Antibody substitutions against a helix-turn-helix protein

The target is a helix-turn-helix domain-containing protein from Enterobacteriaceae: MAASPDIIKNNLEAIWELPENERSQISVFKFILSRSSISRSSLNKVLKDLNDGGYINIHRGKLLNIKNLPLKY

The starting antibody Fv, with heavy (HC) and light (LC) chains each numbered sequentially: VH: QVHLEESGGGLVKPGGSLRLSCVASGFTFSDHFMSWIRQAPGKGLEWLSYIGRSGRFISNADSMKGRFTISRDNARSSLYLQVHSLRVEDTAVYYCARLDLFPETAVIVLRHWGQGTLVTVSS VL: QSALTQPPSASGTPGQRVTISCSGSSSDIGVNSVHWYQQLPGTAPKLLIYSNSNRPSGVPDRFSGSRSGTSASLAISGLRSEDEADYYCAALDSSGTYTVFGTGTKVTVL

Co-folded model of the target and the binder:
Amino acid sequence: MAASPDIIKNNLEAIWELPENERSQISVFKFILSRSSISRSSLNKVLKDLNDGGYINIHRGKLLNIKNLPLKY
Amino acid sequence: QVHLEESGGGLVKPGGSLRLSCVASGFTFSDHFMSWIRQAPGKGLEWLSYIGRSGRFISNADSMKGRFTISRDNARSSLYLQVHSLRVEDTAVYYCARLDLFPETAVIVLRHWGQGTLVTVSS
Amino acid sequence: QSALTQPPSASGTPGQRVTISCSGSSSDIGVNSVHWYQQLPGTAPKLLIYSNSNRPSGVPDRFSGSRSGTSASLAISGLRSEDEADYYCAALDSSGTYTVFGTGTKVTVL
């Protein structure tokens, strides 16, 4: 299945709404997979594209920064 | 120690409006996502909405769109649900709940619930 | 919009084991992470199990959860009269946006 941009955007924004001490303790990958039916491969592709494009900063699975996410991934 | 106290329920006629409130104590309110859930008499639980820490990240159930608005006031440690155009089928106990993160599993769950406030919609 | 499916009731005698199933009705929505709530008569729901099988502090170990394929299960071992309650499973939908509750199971202790 192809990943929905709205699903991934919503989950990244939900992670960003967490307090910094909680954001630093959770895996972005685990968080999104535990609350959506998106495939692991689709998620990996989208997160990689967003990170390479500079829209997010993920380091060791943790979300360090988020900017205005694009309408299309 | 965590305490959530709902208020603002009551008897109202169809088409009416109410503002439900939930006052929080025993924790730092601004550190938590909050949610409203309802339960019609003799029925199951229905999730309505949740709101992020800032008040700007909001998710609503389809059944609530256009009639219900969630909001929060962090300075008053309070959560609100503004309900409009009430119908008989909106008769329910309305629960306020705090969402907690369990970091080891990376899940956010409805951990702490208030006792609810009853809304009765009747002509 | 789909609800998670539960049997409407389950029963047992004191000391028995009772299990309650929970499954998604139209997709794999209920299989990624399932939570369980206990609602004693006249009270608010209480978190019983989170993330399929984890017990929060204060929940007795006679309550256990599991997930297999597209179904989750809550088991109550050593059934006691105070376990008579309604039990609900819950999960987020495929978007991670909406919480979907199960239809509820009334457990009766005979």

All structures and binding outcomes here are predictions, with no affinity measurements behind them.

1. Q: The first step changes L to T at HC position 101, E to V at HC 104, N to M at LC 32 and S to T at LC 94. HC L101 packs against target E22 and I26, HC E104 and LC N32 hydrogen-bond to target K30 and S36, and LC S94 grazes the surface. True or false: this variant and the parent sequence, here the starting design, are predicted to bind about equally? A: False; predicted binding is far worse, with no reliable placement on the target. Reduced hydrophobic bulk at HC 101 is one possible cause among several.

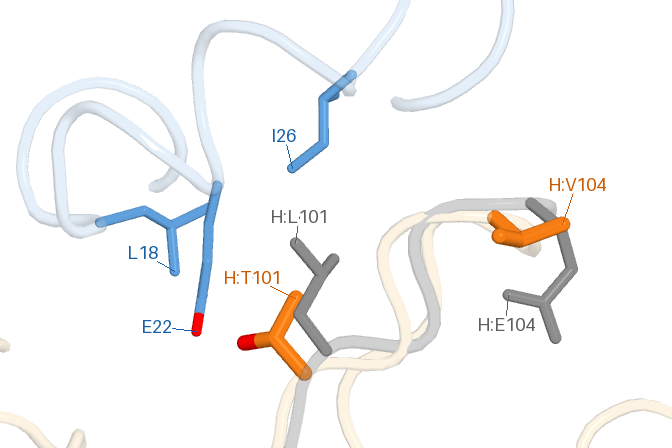
HC L101T and E104V near target L18, E22 and I26, with old side chains gray, new ones orange and target residues blue. These views use one predicted model apiece and draw its polar contacts as dashes; a bond that most other predictions lack is treated as absent in the text.

2. Q: Take F to K at HC 33, with S to T at LC 33, L to Y at LC 92 and T to S at LC 97. HC F33 rests on target A14 and E17, while the LC residues meet target S34, R35 and N10, respectively. Is the variant predicted to bind more tightly? A: No; modelled binding is far weaker, and its position is uncertain. Lysine may replace the flat aromatic face poorly, though no substitution is isolated.

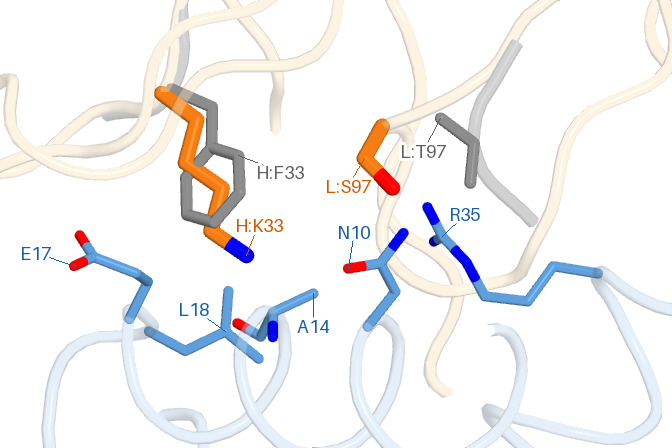
HC F33K and LC T97S, overlaid on the parent's pose, with target N10, A14, E17, L18 and R35.

3. Q: HC G52, in CDR-H2, just brushes target E17. Does G to H at this position undermine the parent's predicted binding? A: Yes, severely, leaving no dependable model of the complex. Glycine has no side chain, so a ring here probably crowds the interface or distorts the loop.

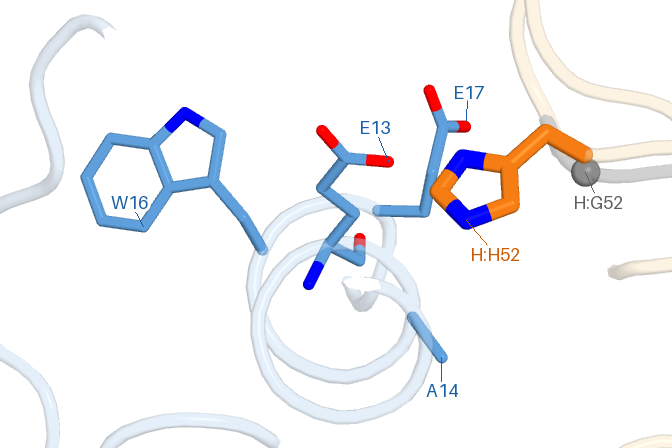
HC G52H, overlaid on the parent's pose, with target E13, A14, W16 and E17.

4. Q: This step combines S to N at HC 54, I to P at HC 108 and S to T at LC 94. HC S54 hydrogen-bonds to target E17, HC I108 leans on target F31, and LC S94 makes only glancing contact. Is predicted affinity enhanced? A: No, greatly diminished, with the binding mode unresolved. Proline may bend CDR-H3, or asparagine may miss the hydroxyl's hydrogen bond.

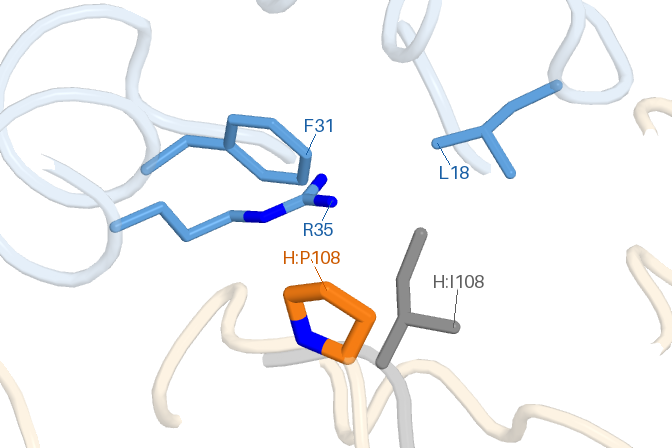
HC I108P with target L18, F31 and R35.

5. Q: Consider G to Y at HC 52, R to H at HC 53, N to D at LC 32 and S to L at LC 94. HC R53 hydrogen-bonds to target E17 and lies against L18 and P19. LC N32 bonds to the target S36 backbone, and the other two make slight contact. Is this a stronger predicted binder? A: No, a far weaker one, without a trustworthy pose. Bulk at HC 52 could suffice, judging from step 3.

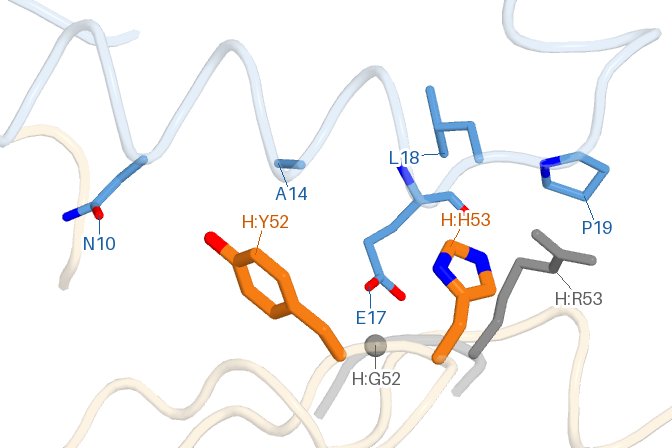
HC R53H and G52Y with target N10, A14, E17, L18 and P19.

6. Q: LC N32, in CDR-L1, hydrogen-bonds to the backbone of target S36. True or false: N to K at this position leaves predicted binding about equal? A: False; the variant is predicted to bind better and becomes the parent sequence. Lysine keeps that bond, while HC F33 gains contact with target L18 and HC P103 with target Q25. The antibody may settle slightly differently, but the local contact does not explain the gain.

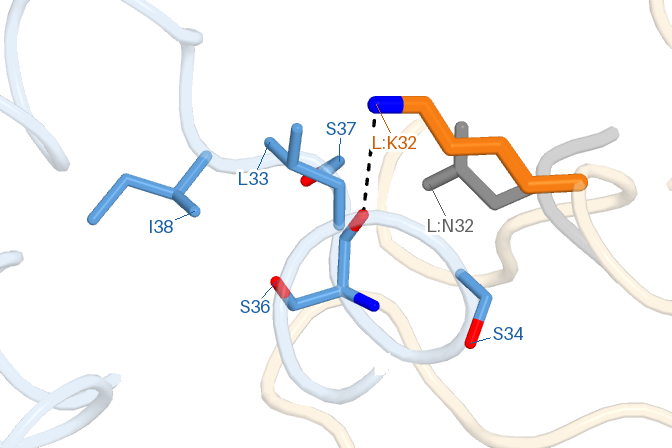
LC N32K with target L33, S34, S36, S37 and I38.

7. Q: HC R53 bonds to target E17 and covers L18 and P19, but sits near the like charge of target R23. With R to W here, is the antibody expected to bind more tightly? A: No; computed binding is far weaker, and no convincing complex emerges. Arginine's flexible reach and hydrogen bonding apparently outweigh any repulsion.

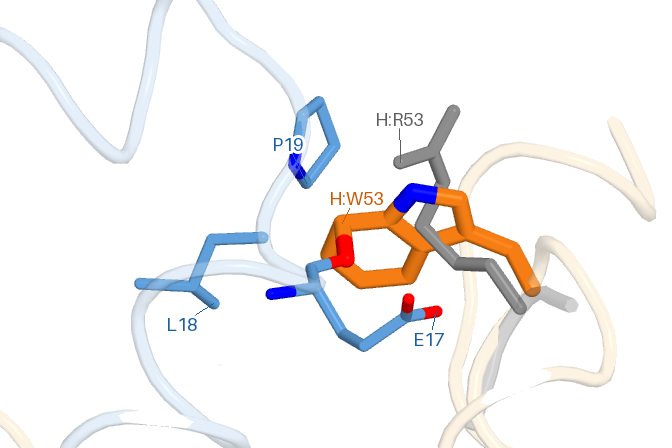
HC R53W with target E17, L18 and P19.

8. Q: Now take F to Y at HC 33, R to M at HC 53, F to T at HC 57 and S to N at LC 33. The HC residues surround target E17, with HC F57 also covering target N10, E13 and A14. LC S33 touches target S34. Does this undermine predicted binding? A: Yes, heavily, and the variant cannot be placed reliably. Losing arginine's polar tip and the ring at HC 57 may both matter.

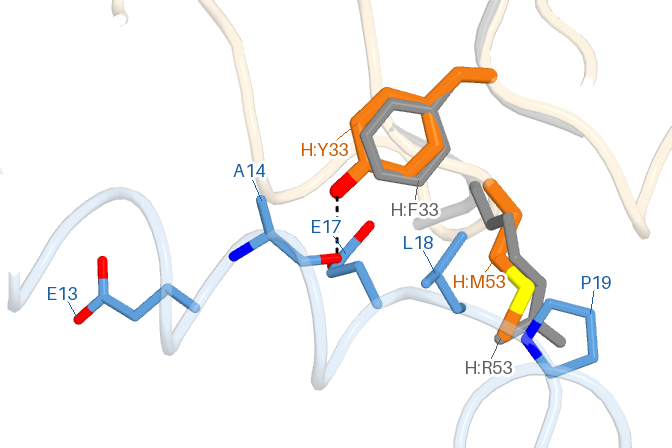
HC R53M and F33Y with target E13, A14, E17, L18 and P19.

9. Q: On the HC, change S to T at position 54, R to K at 56, L to F at 101 and A to L at 106. S54 bonds to target E17, and R56 has no stable contact. L101 meets target E22 and I26, and A106 meets target I26, K30 and F31. Is predicted affinity enhanced? A: Yes, and all four are carried forward. HC T54 keeps its bonds and adds packing on target E17, which HC K56 skims. HC F101 and L106 keep the same partners, and HC I108 reaches target L18. Fuller hydrophobic packing plausibly offsets two lost contacts, HC E104 with target K30 and LC S95 with target I7.

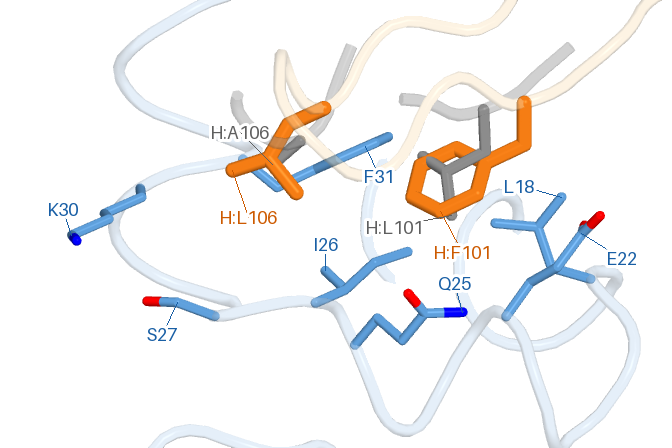
HC A106L and L101F with target L18, E22, Q25, I26, S27, K30 and F31.

10. Q: Take F to K at HC 33, F to I at HC 57 and G to Y at LC 96. Both phenylalanines press on target A14 and E17, and the LC G96 backbone hydrogen-bonds to target R35. Is this a stronger predicted binder? A: No, it is far weaker and lacks a credible pose. Removing two rings may loosen packing, while tyrosine may obstruct the backbone's close approach.

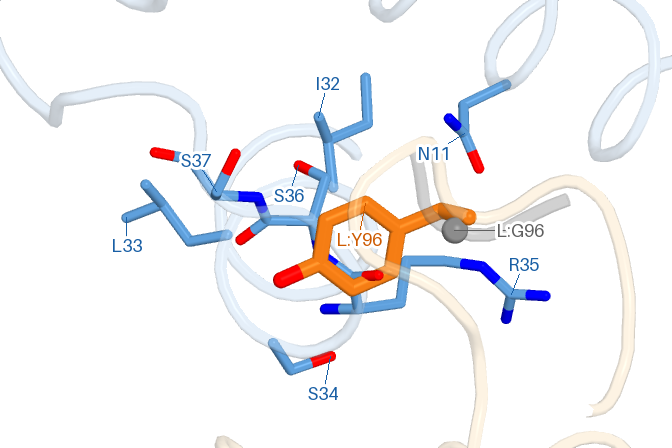
LC G96Y, overlaid on the parent's pose, with target N11 and I32 through S37.

11. Q: HC R111, in CDR-H3, has no lasting contact with the target. True or false: R to G here leaves predicted binding about equal? A: False; the variant is predicted to bind worse. Glycine makes no stable contact either, so contacts offer no explanation, though the loop may become too flexible.

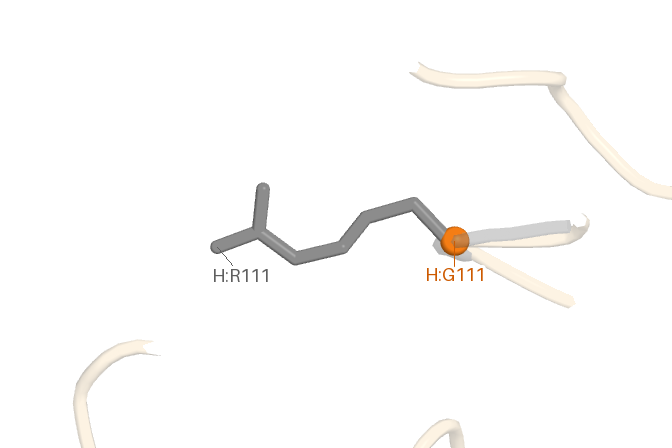
HC R111G, with no target residue close enough to draw.

12. Q: On the HC, change G to N at position 52, G to H at 55 and L to E at 106. The glycines lightly touch target E17, and L106 lies on target I26, K30 and F31. Is tighter binding predicted? A: No, far weaker binding, with no settled orientation. CDR-H2 may need its glycines, and glutamate probably suits the oily patch poorly despite nearby target K30.

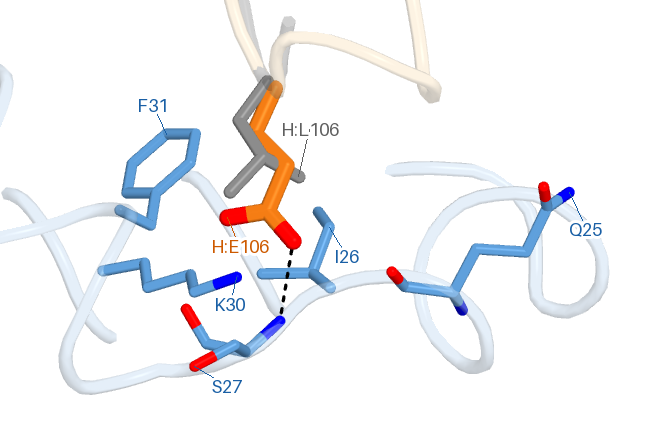
HC L106E with target Q25, I26, S27, K30 and F31.

13. Q: Within HC CDR-H3, change P to V at position 103, I to F at 108 and L to F at 110. P103 touches target Q25, I108 touches target L18 and F31, and L110 has no regular partner. Does this undermine predicted binding? A: No, it builds on it, and all three join the parent sequence. HC V103 adds target E22, HC F108 keeps the same partners, and HC F110 still makes no steady contact. HC F101 extends to target L18 and F31, while HC D31 loses target P19. The aromatic rings may fill the hydrophobic patch better, though individual contributions are unknown.

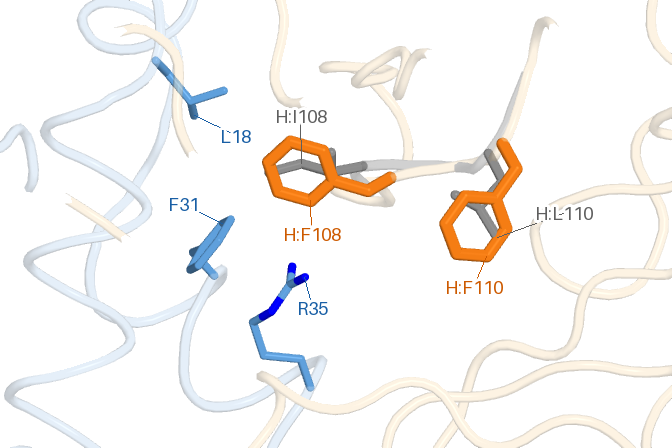
HC I108F and L110F with target L18, F31 and R35.

14. Q: Consider F to I at HC 33, L to F at HC 106 and S to M at LC 94. HC F33 covers target A14, E17 and L18. HC L106 packs against target I26 and K30, with a backbone bond to R35, and LC S94 now pairs backbones with target S37. Is predicted affinity enhanced? A: No, sharply diminished, with the pose in doubt. Isoleucine may cover too little, or either larger residue may not fit.

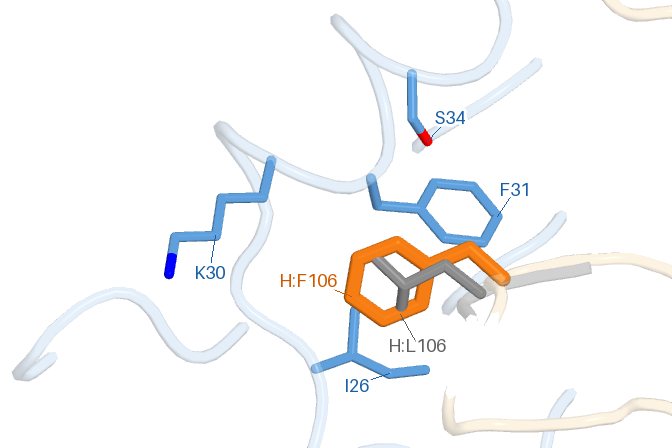
HC L106F with target I26, K30, F31 and S34.

15. Q: Take R to Y at HC 53, V to L at HC 103, D to K at LC 93 and G to S at LC 96. HC R53 engages target E17, L18 and P19, and HC V103 meets target E22 and Q25. LC G96 bonds to target R35, which LC D93 grazes. Is this a stronger predicted binder? A: No, far weaker. HC Y53 retains packing and its own backbone's bond but loses the bond to the target E17 backbone. HC L103 trades target E22 for I26, and both LC positions leave target R35. HC F57 gains target N10, but HC F101, HC L106 and LC S94 lose target E22, I26 and S37, respectively. The lost hydrogen bonds probably contribute.

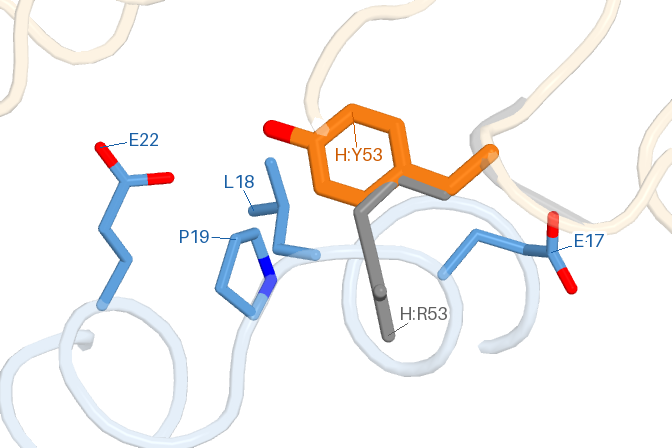
HC R53Y with target E17, L18, P19 and E22.

The best design comes from step 13 and is predicted to bind far better than the start. It carries LC N32K and HC S54T, R56K, L101F, P103V, A106L, I108F and L110F.

Its sequence: VH: QVHLEESGGGLVKPGGSLRLSCVASGFTFSDHFMSWIRQAPGKGLEWLSYIGRTGKFISNADSMKGRFTISRDNARSSLYLQVHSLRVEDTAVYYCARLDFFVETLVFVFRHWGQGTLVTVSS VL: QSALTQPPSASGTPGQRVTISCSGSSSDIGVKSVHWYQQLPGTAPKLLIYSNSNRPSGVPDRFSGSRSGTSASLAISGLRSEDEADYYCAALDSSGTYTVFGTGTKVTVL

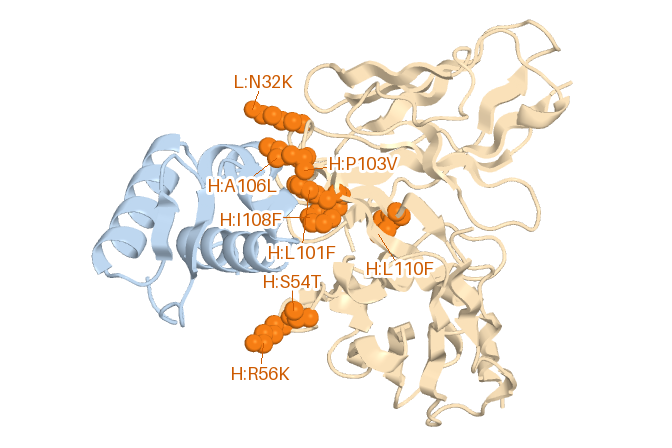
The final complex, with the target pale blue, the binder pale orange and side chains changed from the start as orange spheres.

The predictions favor a hydrogen-bonding cradle for target E17, built from HC R53, a small hydroxyl residue at HC 54 and the backbone of HC G55, with room left by HC G52. Phenylalanines at HC 33 and 57 cover the helix around target A14, although neither was varied alone.

They also favor hydrophobic CDR-H3 side chains across target L18, E22, Q25, I26, K30 and F31: phenylalanine at HC 101 and 108, valine at 103 and leucine at 106, all introduced in groups. LC L92 packs against target R35, and the backbone of LC 94 to 96 bonds to target N11, R35 and S37. Lysine is preferred to asparagine at LC 32.

On single-substitution evidence, the predictions argue against histidine at HC 52, tryptophan at HC 53 and glycine at HC 111. More tentatively, they discourage any replacement of HC R53 or LC G96, proline at HC 108, and an acidic or aromatic side chain at HC 106.